# Varying a minibinder against a putative pyruvate, phosphate dikinase regulatory protein

The target is a putative pyruvate, phosphate dikinase regulatory protein from Anaplasmataceae.

Target sequence: MNASVVLNLHLISDSTCETVAAVAKSALEHFRSIEVNEFVWSFINSCEQIDKIMSLIEHDKYNFIMYTMFDDDIRRYLKQKAEVQEIPCIPVLSRVIRELSCYLHVKKDPYVNTGMGLDDEYFTRIDAINYTIAHDDGQNLWDIDKADIIILGVSRTSKSPTSIYLAYRGYRVVNIPLVNSINLSVDLSSMKNKLIVGLTIDIDRLIEIRKTRLVSMRNQNNCQYVDYEHVLVEIKETKRICMQNGWPIIDVTQKSVEEIAATIIQYFNKMQH

Starting binder: RRKRPFFFGGGENLSEDDAELLLRTLFEIFNDDFFDDDFKFDEDDFEEILDAFLNNGRTLLNLIDIFFDFYMRKR

In silico complex, binder last:
Amino acid sequence: MNASVVLNLHLISDSTCETVAAVAKSALEHFRSIEVNEFVWSFINSCEQIDKIMSLIEHDKYNFIMYTMFDDDIRRYLKQKAEVQEIPCIPVLSRVIRELSCYLHVKKDPYVNTGMGLDDEYFTRIDAINYTIAHDDGQNLWDIDKADIIILGVSRTSKSPTSIYLAYRGYRVVNIPLVNSINLSVDLSSMKNKLIVGLTIDIDRLIEIRKTRLVSMRNQNNCQYVDYEHVLVEIKETKRICMQNGWPIIDVTQKSVEEIAATIIQYFNKMQH
Amino acid sequence: RRKRPFFFGGGENLSEDDAELLLRTLFEIFNDDFFDDDFKFDEDDFEEILDAFLNNGRTLLNLIDIFFDFYMRKR
Repeated sequence: MNASVVLNLHLISDSTCETVAAVAKSALEHFRSIEVNEFVWSFINSCEQIDKIMSLIEHDKYNFIMYTMFDDDIRRYLKQKAEVQEIPCIPVLSRVIRELSCYLHVKKDPYVNTGMGLDDEYFTRIDAINYTIAHDDGQNLWDIDKADIIILGVSRTSKSPTSIYLAYRGYRVVNIPLVNSINLSVDLSSMKNKLIVGLTIDIDRLIEIRKTRLVSMRNQNNCQYVDYEHVLVEIKETKRICMQNGWPIIDVTQKSVEEIAATIIQYFNKMQH
Repeated sequence: RRKRPFFFGGGENLSEDDAELLLRTLFEIFNDDFFDDDFKFDEDDFEEILDAFLNNGRTLLNLIDIFFDFYMRKR
């Protein structure tokens, strides 16, 4: 039996925990044998709130604190309490901010916090969500140049749910169904600085999904929708187009929306280099 | 084919009508294109998510948070 280490990870912020959570997620990808119980403590702005957090920590477990806090007094209080209880307590971005301040000879702005600071991250996510919804299922392709990510796939590959999840993460996404829609208005092969990915699924699984979607009052020609030969052609065409253009292909069989999105984000980050 | 709505959110609360429209849009997107044929959002799901939204923060991002949290628990 392989026993895994269980970590109680406490994310503490004077605003949202978005930045510290992102750093924690990235760091934990290097530890495959660790199970993590995540505790999120947002909008912590008083020593009394810190006392409550510290009182709820289960001391017979592995505990680790990652935090972002602007107020120096509250930050020192947290560090002191964690030190007394021998809990590792790590600031996120403090080293980067300090090194930038030293290099640029500029003091950090005391009003800015790391959760909702100068970068308009909140509005970027709202804009991404609106953009992605408006471009769902190949709509409004005249505006495709604003996309960060373009997802190609046949019906029932979760391209649209995956698009919404990516938009929630701040990406402008267009998803295009591969039923001759690529031939209508856009040459995708000429686009720069955009990630283009294809989604594919096991053919037997796709036919099974499509059979359950049949509506008894639909037209009599729905046999092509579930016909093995026609479905195979659809899947092959997706793969062919992606291979010809060097676009990655993701098999979504038995993958969650989160797993598909994580893979797409990994490709997106690689493309940025 | 139904056109998708556009939600302009300046960081303020969604109106109840806009929240319902967004939630309906998300349900349509997931019910129409999801690869798990055993999973569908229904009217009971709609009412539960909307109630959670109305009794908590009413921003666009919070509605989507509530939606995805519900989705992950339901599957």

All structures and effects on binding described here are computed, and none has been tested experimentally.

## 1. G11->V/L61->I

Does G11->V/L61->I make a better binder than the starting design? No, the two are predicted to bind about equally, so the starting design stays.

In the binder's third helix, L61 rests against the target's Y122, R125 and I126. Isoleucine, similar in size and equally hydrophobic, reaches the same residues. The binder's loop residue G11 only grazes the target, and valine finds no lasting contact there.

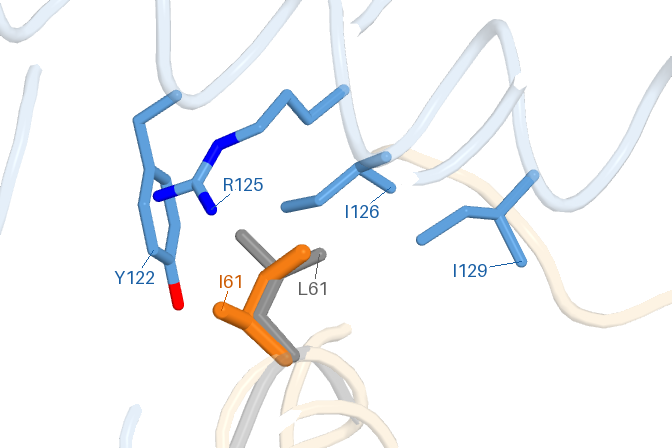
L61->I beside target Y122, R125, I126 and I129, with the old side chain gray, the new one orange and target residues blue. In every panel, a dashed line is a polar contact in that particular model; the description keeps to bonds found in a majority of the models.

## 2. R4->Y/F34->N

Does R4->Y/F34->N gain affinity? No, predicted affinity is essentially unchanged, and neither change is kept.

The binder's loop residue R4 gives up a salt bridge to target D136 and its contact with I133. At binder position 34, just past the first helix, asparagine loses the contact with target V257 but keeps the backbone hydrogen bond to R156. Neither original side chain appears essential.

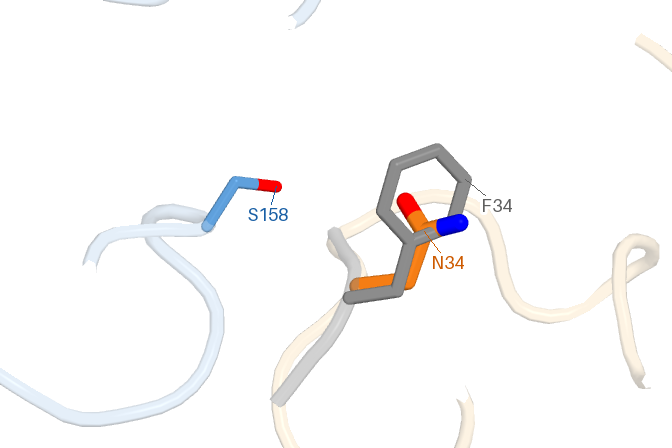
F34->N near target S158.

## 3. F7->N/I64->D

Does the F7->N/I64->D variant retain less affinity than the starting design? Yes, it is predicted to retain far less, and it is dropped.

No reliable bound arrangement emerges, so only the old contacts offer clues. The binder's loop residue F7 made a backbone hydrogen bond to target N130, while I64, in the third helix, lay against target I129 and Y168. Burying aspartate's charge on that hydrophobic surface would probably be costly, although F7->N may share the blame.

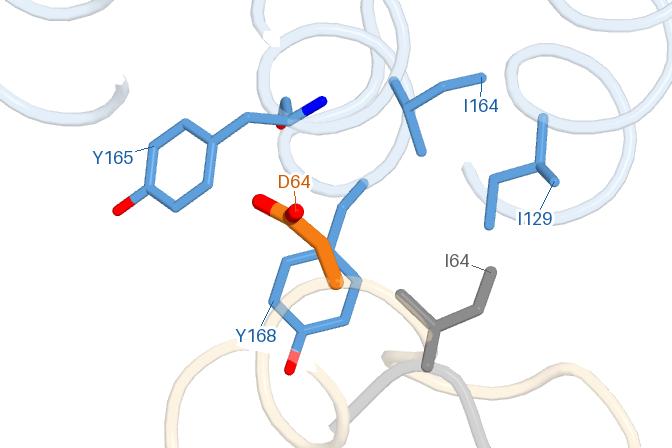
I64->D, overlaid on the earlier design's pose, among target I129, I164, Y165 and Y168.

## 4. L61->E/D65->L

Does L61->E/D65->L hurt binding? Yes, predicted binding falls sharply, and the starting design stands.

Both changes lie in the binder's third helix. E61 forms a salt bridge with target R125 but no longer reaches I126. L65 still touches target Y168 but cannot make aspartate's hydrogen bond to it, and the binder shifts position. The new charge pair apparently fails to repay these losses, though their separate costs are unknown.

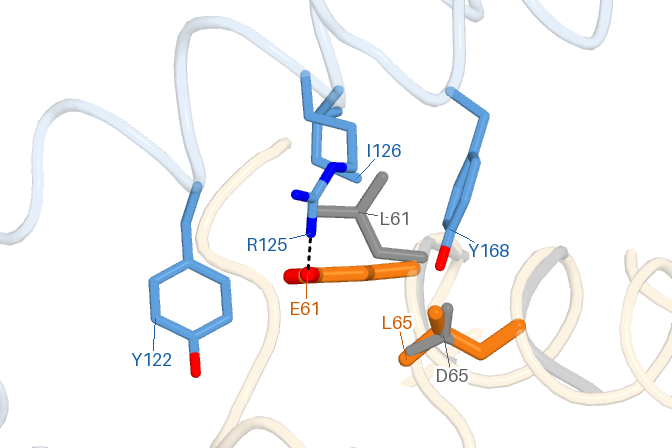
L61->E/D65->L with target Y122, R125, I126 and Y168.

## 5. K40->Y/I64->M

Is the binder worse after K40->Y/I64->M? No, it is predicted to bind better, and this becomes the best design so far.

Binder M64 meets target I129 and Y168 just as isoleucine did. Loop position 40 has no lasting target contact as lysine or tyrosine, and binder L26 loses touch with target I164. Flexible methionine may fit its hydrophobic surroundings more comfortably, but the contacts do not explain the gain or assign it to either change.

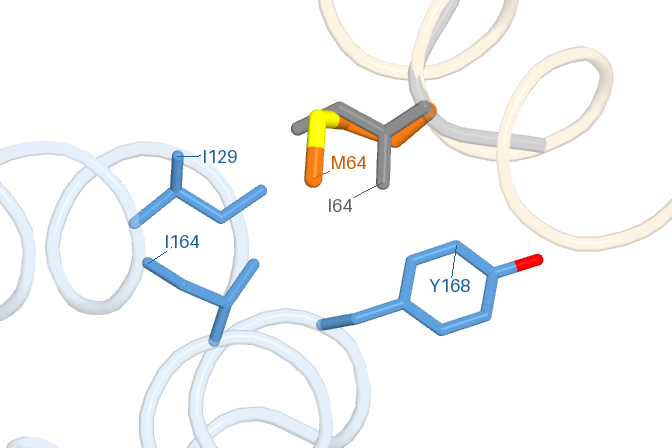
I64->M between target I129, I164 and Y168.

## 6. F30->W/L60->I

Does F30->W/L60->I improve on the best design so far? No, the prediction is roughly a tie, and the changes are set aside.

In the binder's first helix, W30 covers target P161 and I164 as phenylalanine did, suggesting room for a larger ring. In the third helix, I60 keeps target I126 but loses I129. The binder shifts, gaining a backbone hydrogen bond from its F8 to target N130 and losing the salt bridge from its D33 to target K159. These trades may roughly cancel.

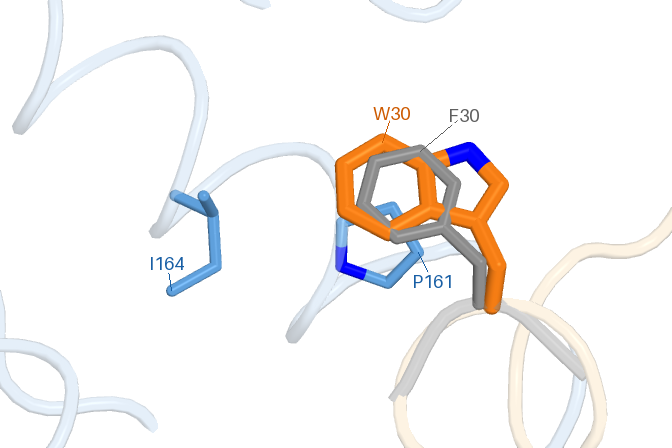
F30->W against target P161 and I164.

## 7. T59->I/M64->W

Does T59->I/M64->W raise affinity? No, it is predicted to reduce affinity greatly, and both changes are discarded.

The variant has no dependable placement on the target. The binder's loop residue T59 had only brushed target Y122, whereas M64 sat against I129 and Y168. Tryptophan may be too bulky and rigid for that space, but a contribution from T59->I cannot be excluded.

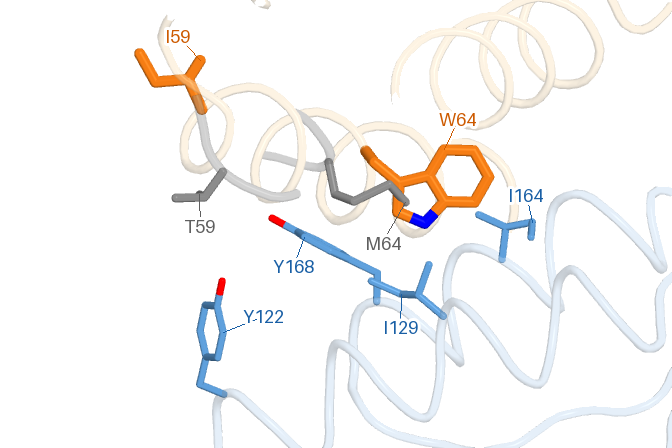
T59->I/M64->W, overlaid on the earlier design's pose, with target Y122, I129, I164 and Y168.

## 8. F35->A/G57->E

Does the F35->A/G57->E variant hold less affinity than the best design so far? No, it is predicted to hold more, and both changes are carried forward.

The binder's loop residue F35 touched target S158, V252, K255, S256 and I260. Alanine gives up that packing and a backbone hydrogen bond to R205, but keeps the backbone bond to S158 and nestles against T157. Next door, binder D36 gains a salt bridge to target R205.

A small side chain may let this loop settle more comfortably. E57, in another binder loop, has no consistent target contact, but it could act indirectly, so alanine cannot take sole credit.

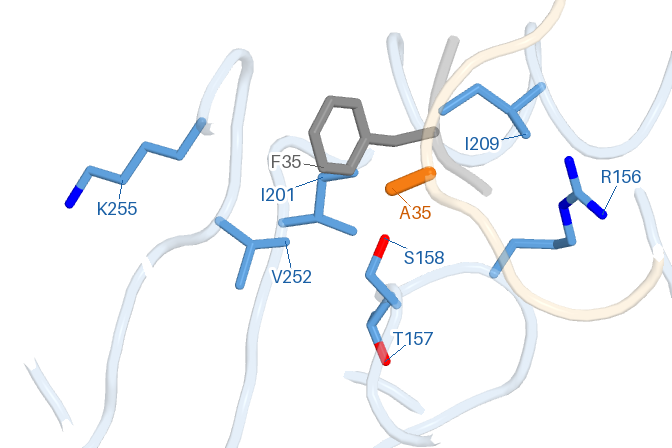
F35->A among target R156, T157, S158, I201, I209, V252 and K255.

## 9. F6->Y/F8->Q

Does F6->Y/F8->Q weaken binding? No, predicted binding is essentially unchanged, and neither change is adopted.

Both sit in the binder's N-terminal loop. Y6 stays against target N130 but leaves Q49. Q8 trades phenylalanine's contacts with target W41 and K52 for a hydrogen bond to H105. Such an easy exchange of partners suggests that this stretch is loosely held.

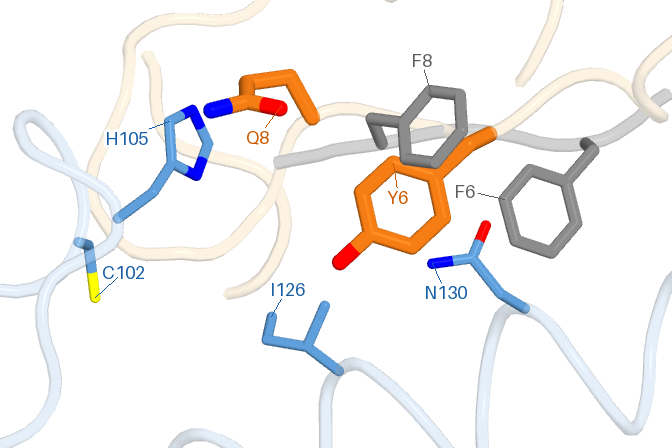
F6->Y/F8->Q near target C102, H105, I126 and N130.

## 10. F8->S/D33->L

Is the binder worse after F8->S/D33->L? Yes, it is predicted to bind far worse, and the variant is rejected.

D33, at the end of the binder's first helix, hydrogen-bonds to the backbone of target R156, K159 and S160. It also makes a backbone bond with S158 and a salt bridge with K159. A loop presenting backbone NH groups is a natural home for a carboxylate. Leucine keeps only a contact with P161, and the binder shifts.

Binder S8 also loses its hold on the target. Since the previous variant tolerated removing that phenylalanine, D33->L is the likelier cause.

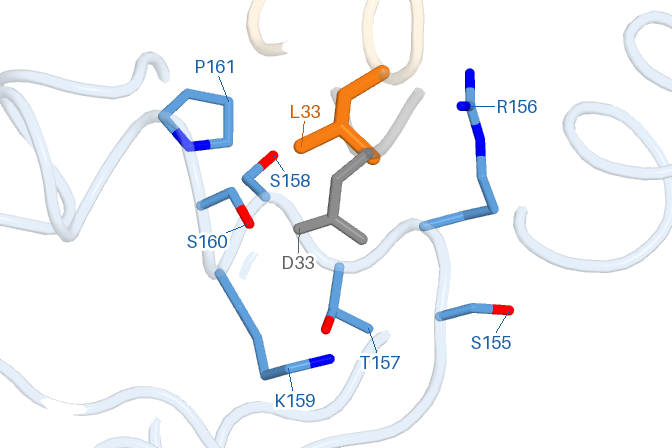
D33->L beside the target stretch from S155 to P161.

## 11. R4->F/M64->F

Does R4->F/M64->F give a better binder? No, it is predicted to bind worse, and the best design so far stands.

Binder F4 still touches target I133 but loses the salt bridge to D136. Binder F64 adds target I164 to I129 and Y168, while neighboring binder L60 loses I129. Because that salt bridge seemed dispensable in variant 2, crowding by a rigid ring at 64 is a plausible, unproven explanation.

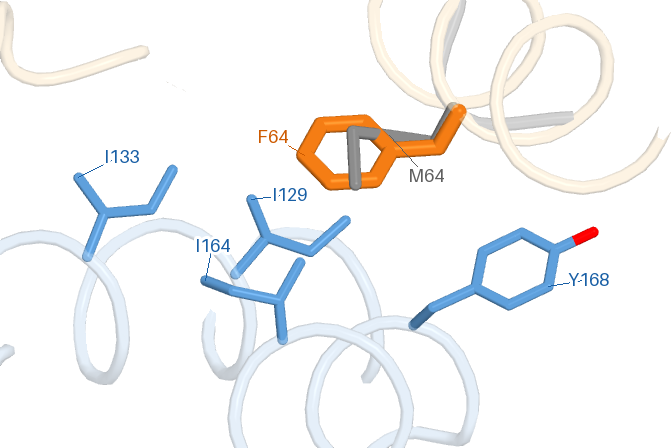
M64->F among target I129, I133, I164 and Y168.

## 12. L22->P/D32->P

Does L22->P/D32->P gain affinity? No, predicted affinity drops steeply, and neither change is kept.

Both prolines land in the binder's first helix. L22 only skimmed target I133, but D32 made a backbone hydrogen bond to target R156 and a salt bridge to R213, and P32 makes neither. The binder shifts, and its N31 also lets go of R156, although its D33 gains a salt bridge there. Proline lacks a backbone NH and restricts the chain, so either change could distort the helix.

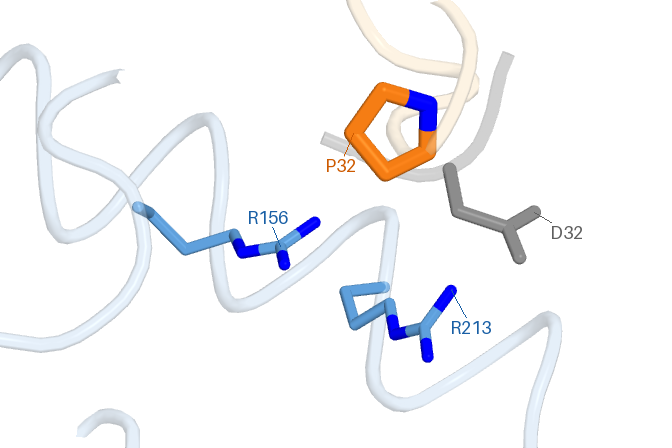
D32->P beside target R156 and R213.

## 13. F7->Y/D32->Q

Does the F7->Y/D32->Q variant retain less affinity? No, it is predicted to retain about the same, and the best design so far is unchanged.

Binder Q32 loses the salt bridge to target R213 but preserves the backbone hydrogen bond to R156. Set beside the proline variant, this suggests that backbone geometry matters more here than charge. Binder Y7 leans on target N130 instead of I133, and the backbone bond to N130 passes to binder F8.

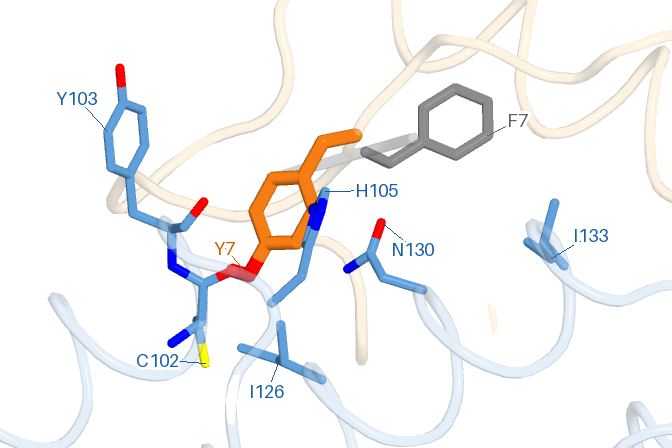
F7->Y near target C102, Y103, H105, I126, N130 and I133.

## 14. F6->H/F34->L

Does F6->H/F34->L hurt binding? No, it is predicted to help, and both changes are kept.

Binder L34 retains the backbone hydrogen bond to target R156 and the contact with P161, but gives up V257. Binder H6 only grazes target N130 and A134, where phenylalanine lay against Q49 and N130. Elsewhere, binder L26 regains target I164, while binder D36 loses its salt bridge to R205. These mixed contacts do not clearly explain the gain or show which change supplies it.

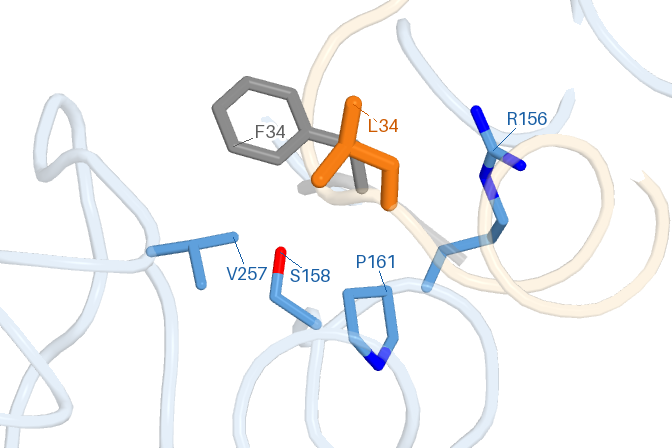
F34->L with target R156, S158, P161 and V257.

## What this target wants from a binder

The best design overall carries F6->H/F34->L/F35->A/K40->Y/G57->E/I64->M. It is predicted to bind far better than the starting design, with a confidently modeled interface.

Final binder: RRKRPHFFGGGENLSEDDAELLLRTLFEIFNDDLADDDFYFDEDDFEEILDAFLNNERTLLNLMDIFFDFYMRKR

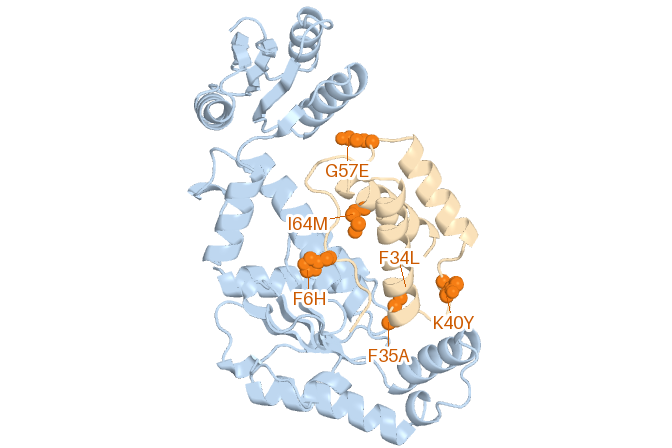
The final complex, with the target pale blue, the binder pale orange and side chains that differ from the start as orange spheres.

The predictions favor aspartate at binder position 33, bonded to the target backbone around R156 to S160. The surrounding binder residues, 31 to 36, grip R156 and S158 largely through their own backbone. Glutamine is tolerated at 32, and the best design has leucine at 34 and alanine at 35 in place of bulky rings.

They also favor hydrophobic coverage of the target's helices. Binder I29, F30 and F68 cover the surface around target P161, I164 and Y165, while L60, L61 and M64 meet Y122, I126, I129 and Y168. Position 61 appears to suit leucine or isoleucine, and 64 a medium-sized, nonaromatic side chain such as methionine. Binder D65 adds a hydrogen bond to target Y168. The binder's N-terminal loop seems more forgiving.

The predictions argue against replacing D33 with a hydrophobic residue, putting proline in the first helix, placing charge or an aromatic ring at 64, and combining glutamate at 61 with leucine at 65. Every change was tried with a partner, so these preferences for individual positions remain inferences.